Side-chain replacements in a minibinder against an HTH cro/C1-type domain-containing protein

The target, an HTH cro/C1-type domain-containing protein or one domain of it: MKNNAIGSNWKDVRAELFSKEEILESDMRVAIMSELIEARNEKGISQKKLEEMSGVSQPVIARMETGKTSPQLDTVLKVLASLGKTLAVVPLEHEQV

The starting minibinder, 63 residues long: SKEEISKIEEELKILKEMKKEYPDSKDYDKFSKLEKKRYLIRMDIHYAAQKLYKRLEKLEKEQ

Backbone model:
Amino acid sequence: MKNNAIGSNWKDVRAELFSKEEILESDMRVAIMSELIEARNEKGISQKKLEEMSGVSQPVIARMETGKTSPQLDTVLKVLASLGKTLAVVPLEHEQV
Amino acid sequence: SKEEISKIEEELKILKEMKKEYPDSKDYDKFSKLEKKRYLIRMDIHYAAQKLYKRLEKLEKEQ
């Protein structure tokens, strides 16, 4: 039962502490970080190789993957593009009214 | 204000404790599907805490 509700207590807490817009921002940052890590691992690319491909420094890439900094959109797009990925503006999902 | 600072500090304490319930990234490549989902919750809490730290830092400078 509780495993099917992974993170439900956190969802309640974050709804009390943050605005809808702040929650959406956090969800997006998590999604991008997760995609970066998964895509790099699937292609077998080191962070140093990704630096060569994207023009973004290896320390910046490392901090993006660990969530220690909030990279600028330009930086995110450069790194994702080197992995054959991009961002798109989409309608809000049902749960994020 | 001092009340706003104290409130944020308490909220940060709550988030830090909740974060401990979720796995660190050290072995992400070896995580099961369930563990990967739990790690994403940890990171969501992490970013939320960063936002609260920024609010706290701003308030302390204005003090």

The site is mostly helical. Target Trp10, Val13, Leu17 and Phe18 form a nonpolar patch that meets binder helices 1 and 2. Helix 2 also lies along target Val30 and Met33 and reaches the loop at Gly67, while a binder loop meets target Ile37 and Glu38. Among the target's charged groups, Arg14 and Glu22 pair with binder Asp44 and Arg55.

All structures and binding outcomes here are computed, and none has been measured in a laboratory. Each step modifies the incumbent, the best design so far.

1. Tyr47→Thr + Ala48→Tyr ranks far lower than the starting design, which remains the incumbent. On binder helix 2, Tyr47 lies against target Arg29, Val30 and Gly67, and Ala48 fits against target Trp10 and Phe18. The variant cannot be placed reliably, so its contacts are unknown. Threonine may leave a gap, or the new tyrosine may crowd a space suited to a methyl group.

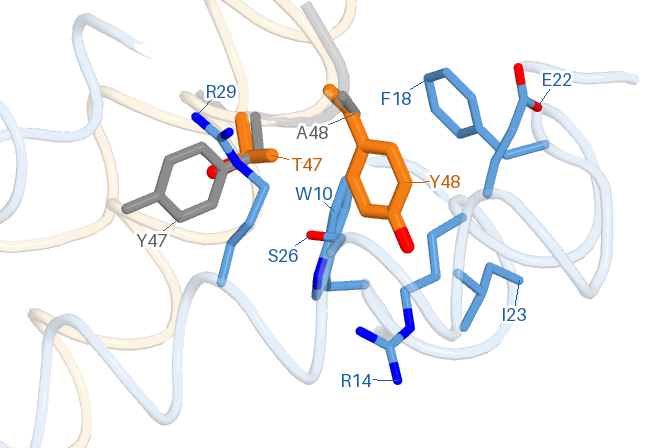
Tyr47→Thr + Ala48→Tyr near target Trp10, Phe18 and Arg29, with old side chains gray, new ones orange and target residues blue. Dashes in these pictures mark polar contacts in a single prediction; the discussion ignores those that don't recur across predictions.

2. Asp44→Tyr is predicted to bind more weakly and is dropped. Binder Asp44, on helix 2, hydrogen-bonds to target Trp10 and Ser26, touches Val30 and forms a salt bridge with Arg14. No dependable complex emerges with tyrosine. A bulky neutral ring cannot supply that salt bridge, which probably outweighs any relief from the like charge of nearby target Asp27.

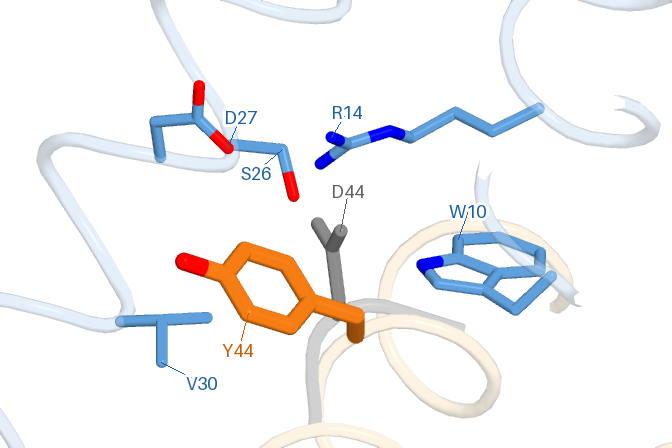
Asp44→Tyr among target Trp10, Arg14, Ser26 and Asp27.

3. Leu15→Phe underperforms in silico, so leucine stays. From helix 1, binder Leu15 rests on target Trp10, whereas the variant's placement is uncertain. Both side chains are hydrophobic, which suggests a problem of size or shape: a rigid ring may not fit where a branched chain does.

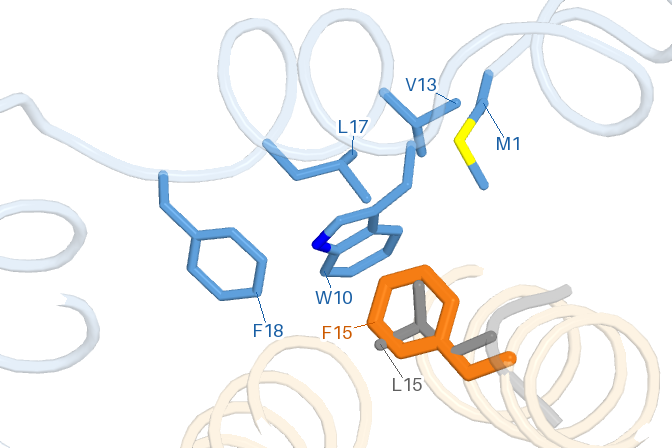
Leu15→Phe beside target Trp10, Val13 and Leu17.

4. Tyr47→Phe + Arg55→Val gives a poorer predicted binder and is set aside. Phenylalanine keeps the ring that meets target Arg29, Val30 and Gly67 in the incumbent, but lacks the hydroxyl. Valine lacks the charge and reach with which binder Arg55 pairs with target Glu22 and covers Phe18. With no trustworthy model of the new complex, either loss could be responsible.

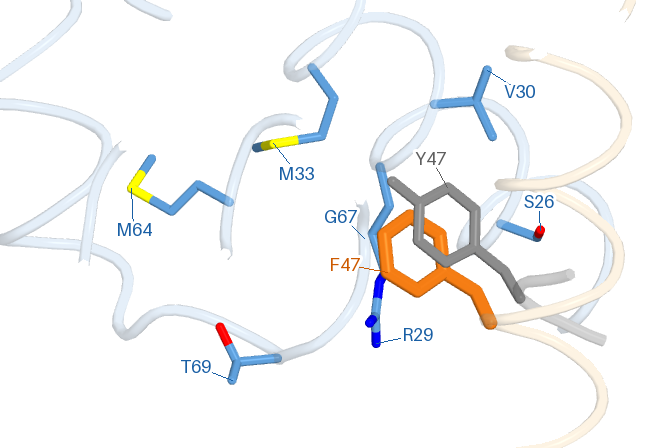
Tyr47→Phe with target Arg29, Val30 and Gly67.

5. With Arg55→Glu, the design ranks lower, and arginine is retained. The replacement turns the positive partner of target Glu22 into another negative charge. Repulsion in place of a salt bridge is a reasonable inference, although the variant has no well-defined binding mode to confirm it.

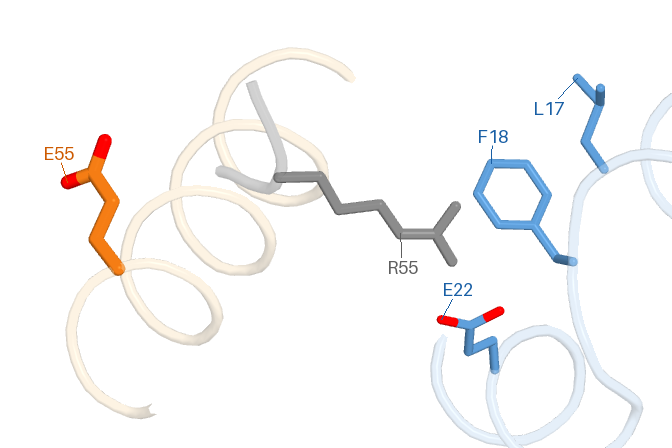
Arg55→Glu, laid onto the earlier design's pose, near target Leu17, Phe18 and Glu22.

6. Arg38→Lys + Met43→His ranks about level with the incumbent and is not adopted. Binder residue 38 only grazes target Ile6 in either form. His43 keeps methionine's contact with target Met33 and adds packing and a backbone hydrogen bond at Thr66, but binder Tyr47 loses target Val30. The gains and the loss may cancel.

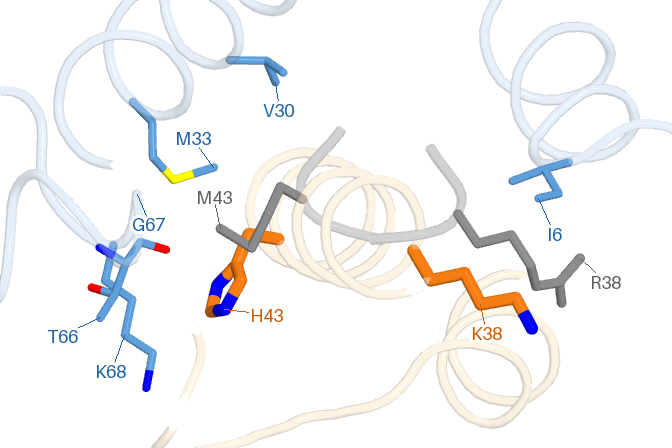
Arg38→Lys + Met43→His with target Ile6, Met33 and Thr66.

7. Tyr22→Ile is predicted to bind far more tightly and becomes the incumbent. In the binder loop, Tyr22 only brushes target Gly7, and Ile22 makes no consistent target contact. Elsewhere, binder Asp29, Met43 and His46 gain packing against target Asn41, Val30 and Lys68, respectively, while binder Lys51 loses its salt bridge to target Glu25. The local contacts do not explain so large a gain; isoleucine may help the loop and helix 2 settle on the target.

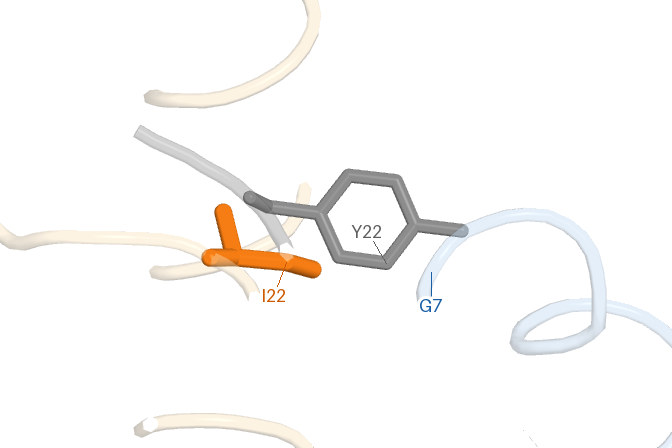
Tyr22→Ile near target Gly7.

8. Ile22→Tyr + Tyr28→Trp makes a much poorer predicted binder and is discarded. The restored Tyr22 skims target Gly7 and Trp10. Binder Trp28, also in a loop, still meets target Ile37 but lacks tyrosine's hydrogen bond to Glu38. The packing just gained by binder Asp29 and His46 disappears. Undoing step 7 could account for the drop, so tryptophan cannot be judged separately.

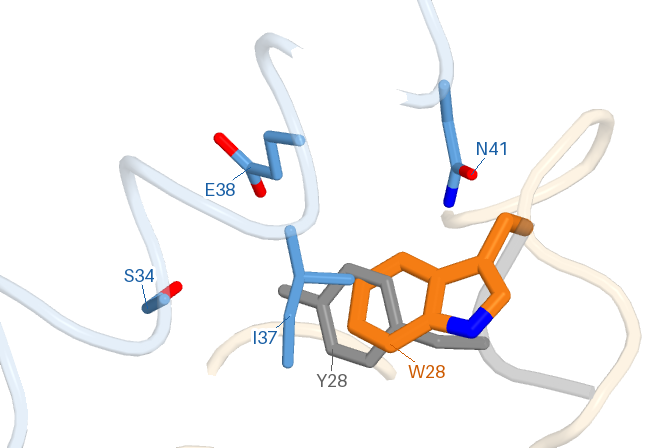
Tyr28→Trp beside target Ile37, Glu38 and Asn41.

9. Tyr39→Asn + Met43→Val underperforms the incumbent in silico and is not kept. On helix 2, Asn39 preserves the hydrogen bond to the backbone of target Glu65 but gives up the ring's packing there. Binder Met43 spans target Val30, Met33 and Thr66, whereas valine touches only Gly67. Both side chains shrink, and reduced packing is the likely cost.

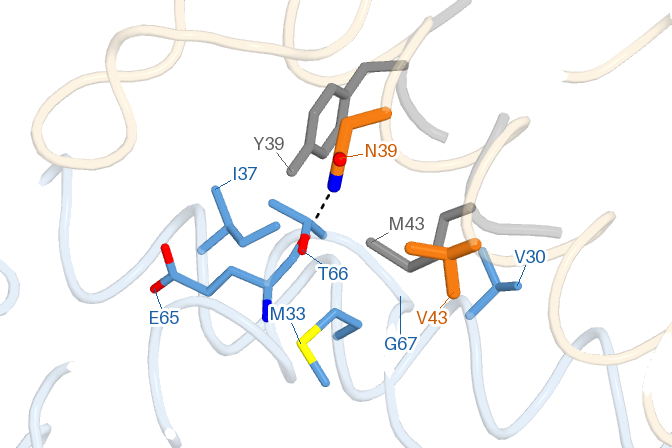
Tyr39→Asn + Met43→Val with target Val30, Met33, Glu65 and Thr66.

10. Glu10→Trp + Ile45→Tyr ranks lower, leaving the incumbent in place. Binder position 10 has no lasting target contact with either side chain. Tyr45 sits against target Trp10, as Ile45 does, and binder Ile41 gains contact with target Gly7. These contacts offer no clear reason for the decline.

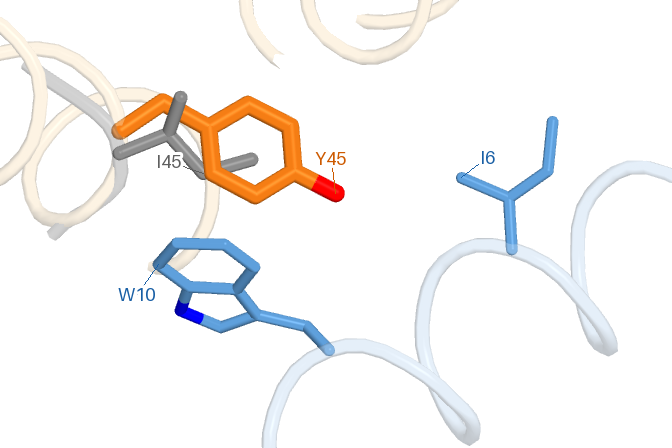
Ile45→Tyr next to target Ile6 and Trp10.

11. Tyr47→Asn is predicted to bind far more weakly, and tyrosine stays. A short polar amide replaces the ring that covers target Arg29, Val30 and Gly67, and the binder no longer has a reliable position on the target. This single replacement isolates residue 47 and suggests that its broad surface matters. Step 4 leaves open whether the hydroxyl contributes too.

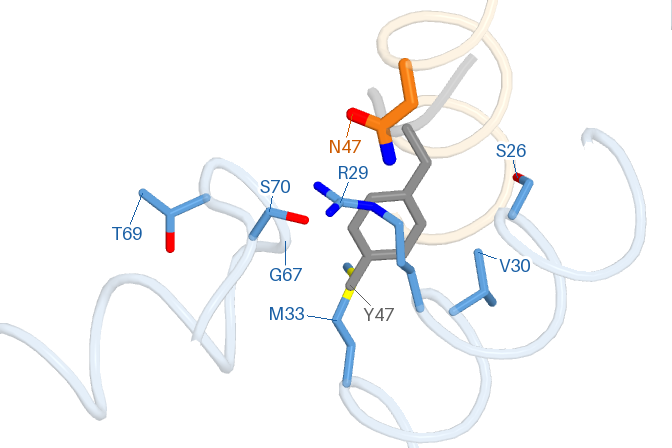
Tyr47→Asn among target Arg29, Val30 and Gly67.

12. Tyr39→Phe leaves predicted binding about the same, so the incumbent stands. Binder Tyr39 touches target Glu65 and hydrogen-bonds to its backbone; Phe39 leans on target Ile37 instead. The hydroxyl appears dispensable here, perhaps because the new hydrophobic contact compensates.

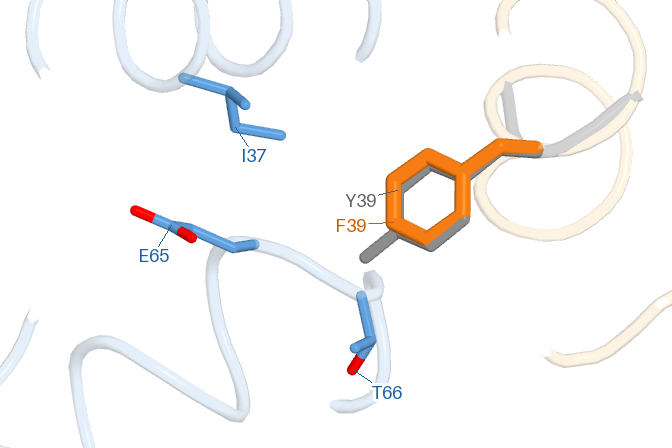
Tyr39→Phe with target Ile37, Glu65 and Thr66.

13. Asp44→Glu + Arg55→Lys ranks far lower and is rejected. Glu44 retains the links to target Trp10 and Arg14 but loses the hydrogen bond to Ser26. Lys55 holds no steady contact, giving up arginine's salt bridge to target Glu22, its packing against Phe18 and its hydrogen bond to the Leu17 backbone. Binder Met43 also loses packing. Both charges are conserved, so length and geometry seem to matter at one or both positions.

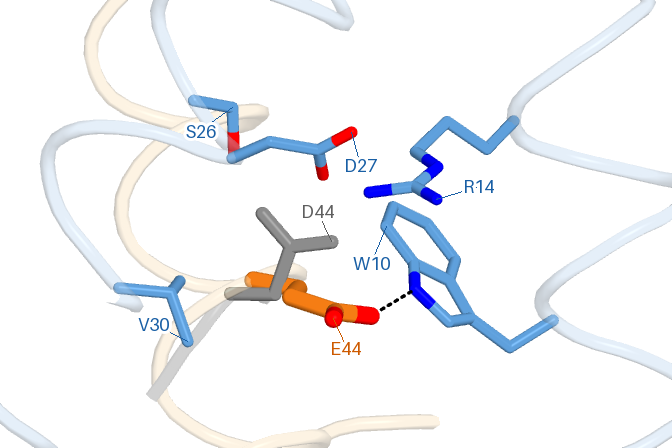
Asp44→Glu among target Trp10, Arg14 and Ser26.

14. Met43→Leu yields a poorer predicted binder and is not carried forward. Leucine still touches target Thr66 but loses methionine's contacts with Val30 and Met33. The two are similar in size and hydrophobicity, so the flexible, unbranched methionine may simply follow this surface better.

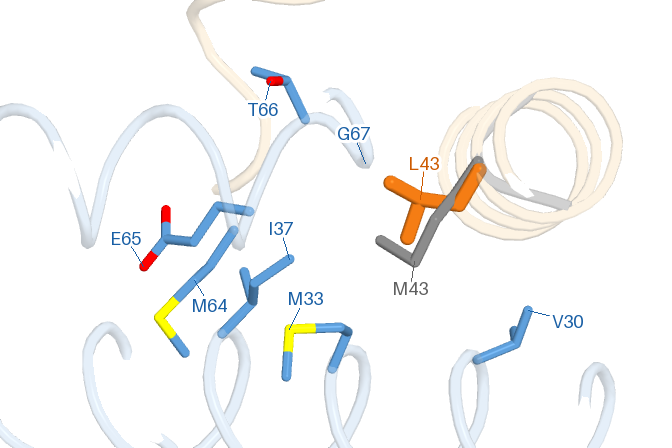
Met43→Leu near target Val30, Met33 and Thr66.

15. Glu10→Tyr + Ile22→Tyr underperforms by a wide margin in silico, and the incumbent holds. Binder position 10 still has no stable contact, and Tyr22 only grazes target Gly7 and Trp10. Binder Tyr28 and Tyr39 lose their hydrogen bonds to the target, and Met43 loses target Val30. Together with steps 7 and 8, this points to an indirect cost of Tyr22, though Tyr10 may contribute.

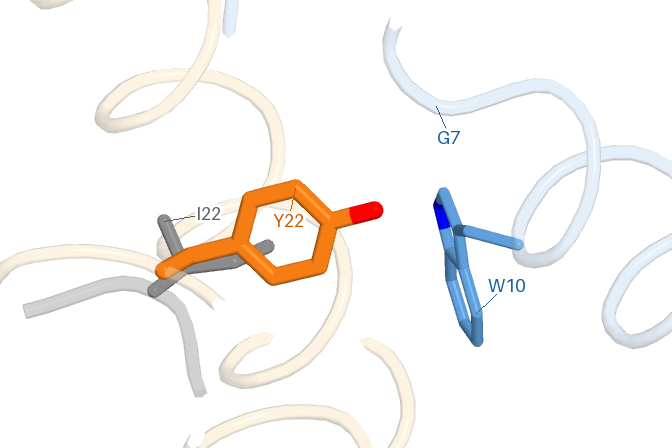
Ile22→Tyr beside target Gly7 and Trp10.

16. Tyr28→Trp + His46→Asn outperforms the incumbent in silico and takes its place, with Ile22 retained. Like tyrosine, Trp28 touches target Ile37 and hydrogen-bonds to Glu38, but its larger ring also lies against Glu38 and Asn41. On helix 2, Asn46 keeps contact with target Gly67 and trades packing against Lys68 for a hydrogen bond to the Thr66 backbone. Either replacement could supply the gain. Trp28 makes fuller contact than in step 8, suggesting that its fit depends on the rest of the binder.

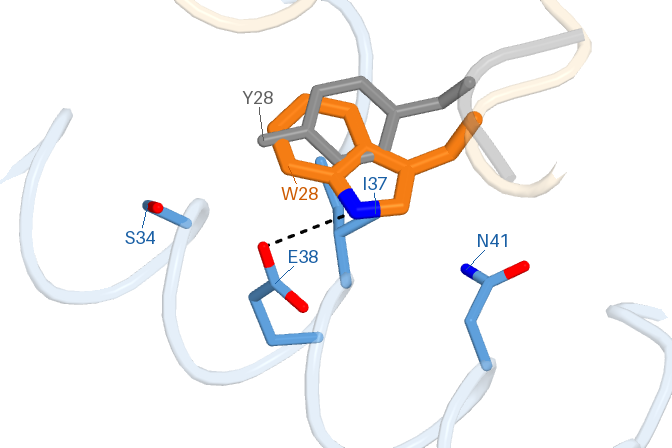
Tyr28→Trp with target Ser34, Ile37, Glu38 and Asn41.

17. Met43→Leu, now made in the new incumbent, is predicted to bind more weakly, so methionine stays. This time leucine keeps target Val30, Met33 and Thr66 and adds Gly67, so lost local contact cannot explain both leucine results. However, binder Trp28 loses packing against target Glu38, and binder Gln50 loses its hydrogen bond to target Ser70. Accommodating the branched chain may disturb the fit elsewhere.

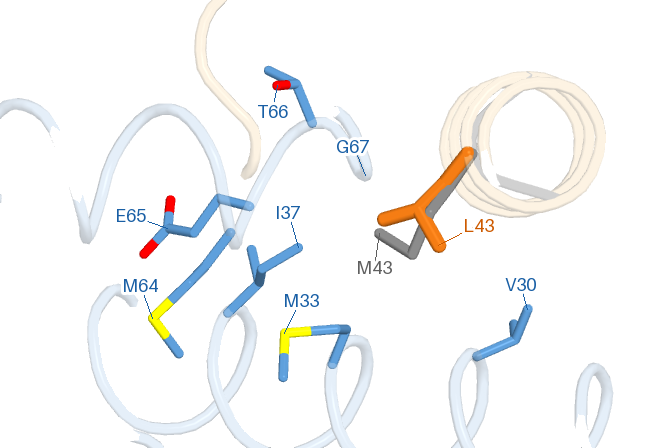
Met43→Leu among target Val30, Met33, Thr66 and Gly67.

18. Met18→Asn + Trp28→Tyr ranks lower and is dropped. On helix 1, binder Met18 covers target Asn9, Trp10 and Val13; asparagine hydrogen-bonds to Asn9 and touches Trp10 but loses Val13. Tyr28 still meets target Ile37 and Glu38, without the Asn41 contact or the Glu38 hydrogen bond. Reduced packing is a plausible cause at either position.

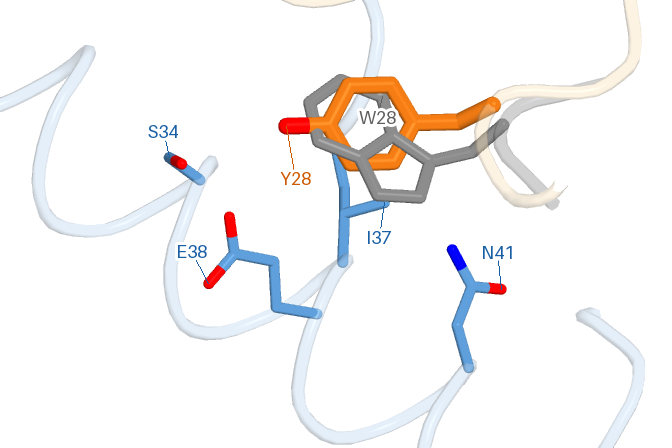
Trp28→Tyr beside target Ile37, Glu38 and Asn41.

19. Glu11→Asn + Arg55→Lys ranks about the same as the incumbent, which is kept. Binder residue 11 rests on target Leu17 either way. Lys55 loses arginine's contacts with target Leu17 and Phe18 but, unlike in step 13, maintains the salt bridge to Glu22. Lysine may therefore be adequate when that pairing survives, which casts more suspicion on Asp44→Glu in the earlier step.

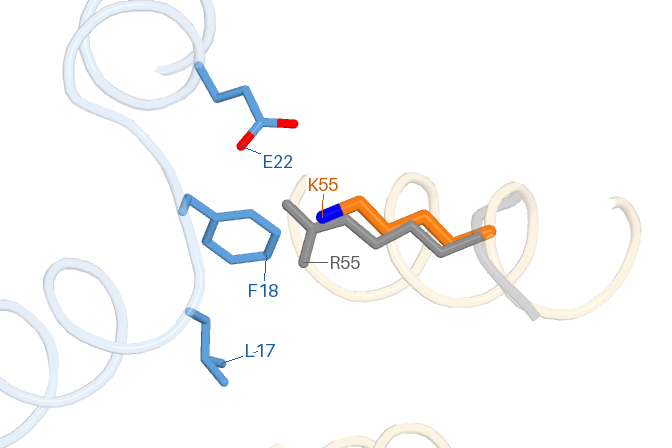
Arg55→Lys near target Leu17, Phe18 and Glu22.

The best design overall comes from step 16 and carries Tyr22→Ile + Tyr28→Trp + His46→Asn. It ranks far higher than the starting design, and its interface is predicted with confidence.

Its sequence: SKEEISKIEEELKILKEMKKEIPDSKDWDKFSKLEKKRYLIRMDINYAAQKLYKRLEKLEKEQ

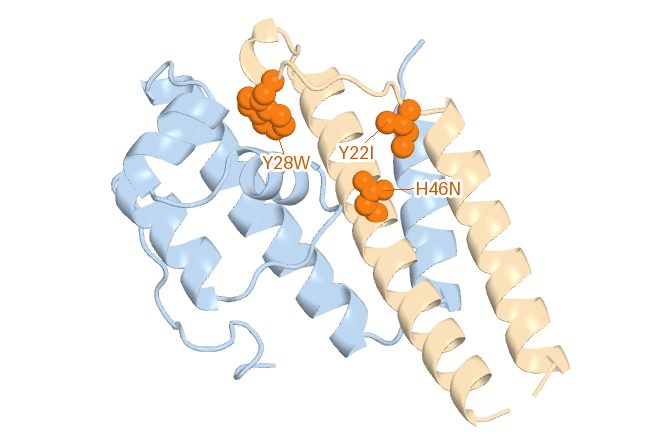
The whole final complex, with the target pale blue, the binder pale orange and side chains that differ from the start as orange spheres.

The predictions favor a binder that surrounds target Trp10 and Phe18 with aliphatic side chains, here Leu15, Met18, Ile41, Ile45, Ala48 and Leu52. Variants with an aromatic ring at binder position 15, 45 or 48 all rank lower, though only position 15 is tested alone. Beside this patch, they favor a short carboxylate, binder Asp44, to engage target Trp10, Arg14 and Ser26, and a tyrosine at 47 to cover target Arg29, Val30 and Gly67. A bulky neutral residue at 44 and a small polar one at 47 are both disfavored.

At binder position 43, methionine is preferred to leucine, while histidine appears tolerated in a paired replacement. Position 55 is best kept positive, opposite target Glu22, and position 39 accepts tyrosine or phenylalanine. Binder Trp28 and Asn46 are favored as a pair, the former against target Ile37, Glu38 and Asn41 and the latter at the backbone of target Thr66. Finally, the predictions strongly favor isoleucine over tyrosine at binder loop position 22. It touches target Ile6 in the final design, but its benefit first appears without any steady contact, so residues at the edge of this interface deserve attention too.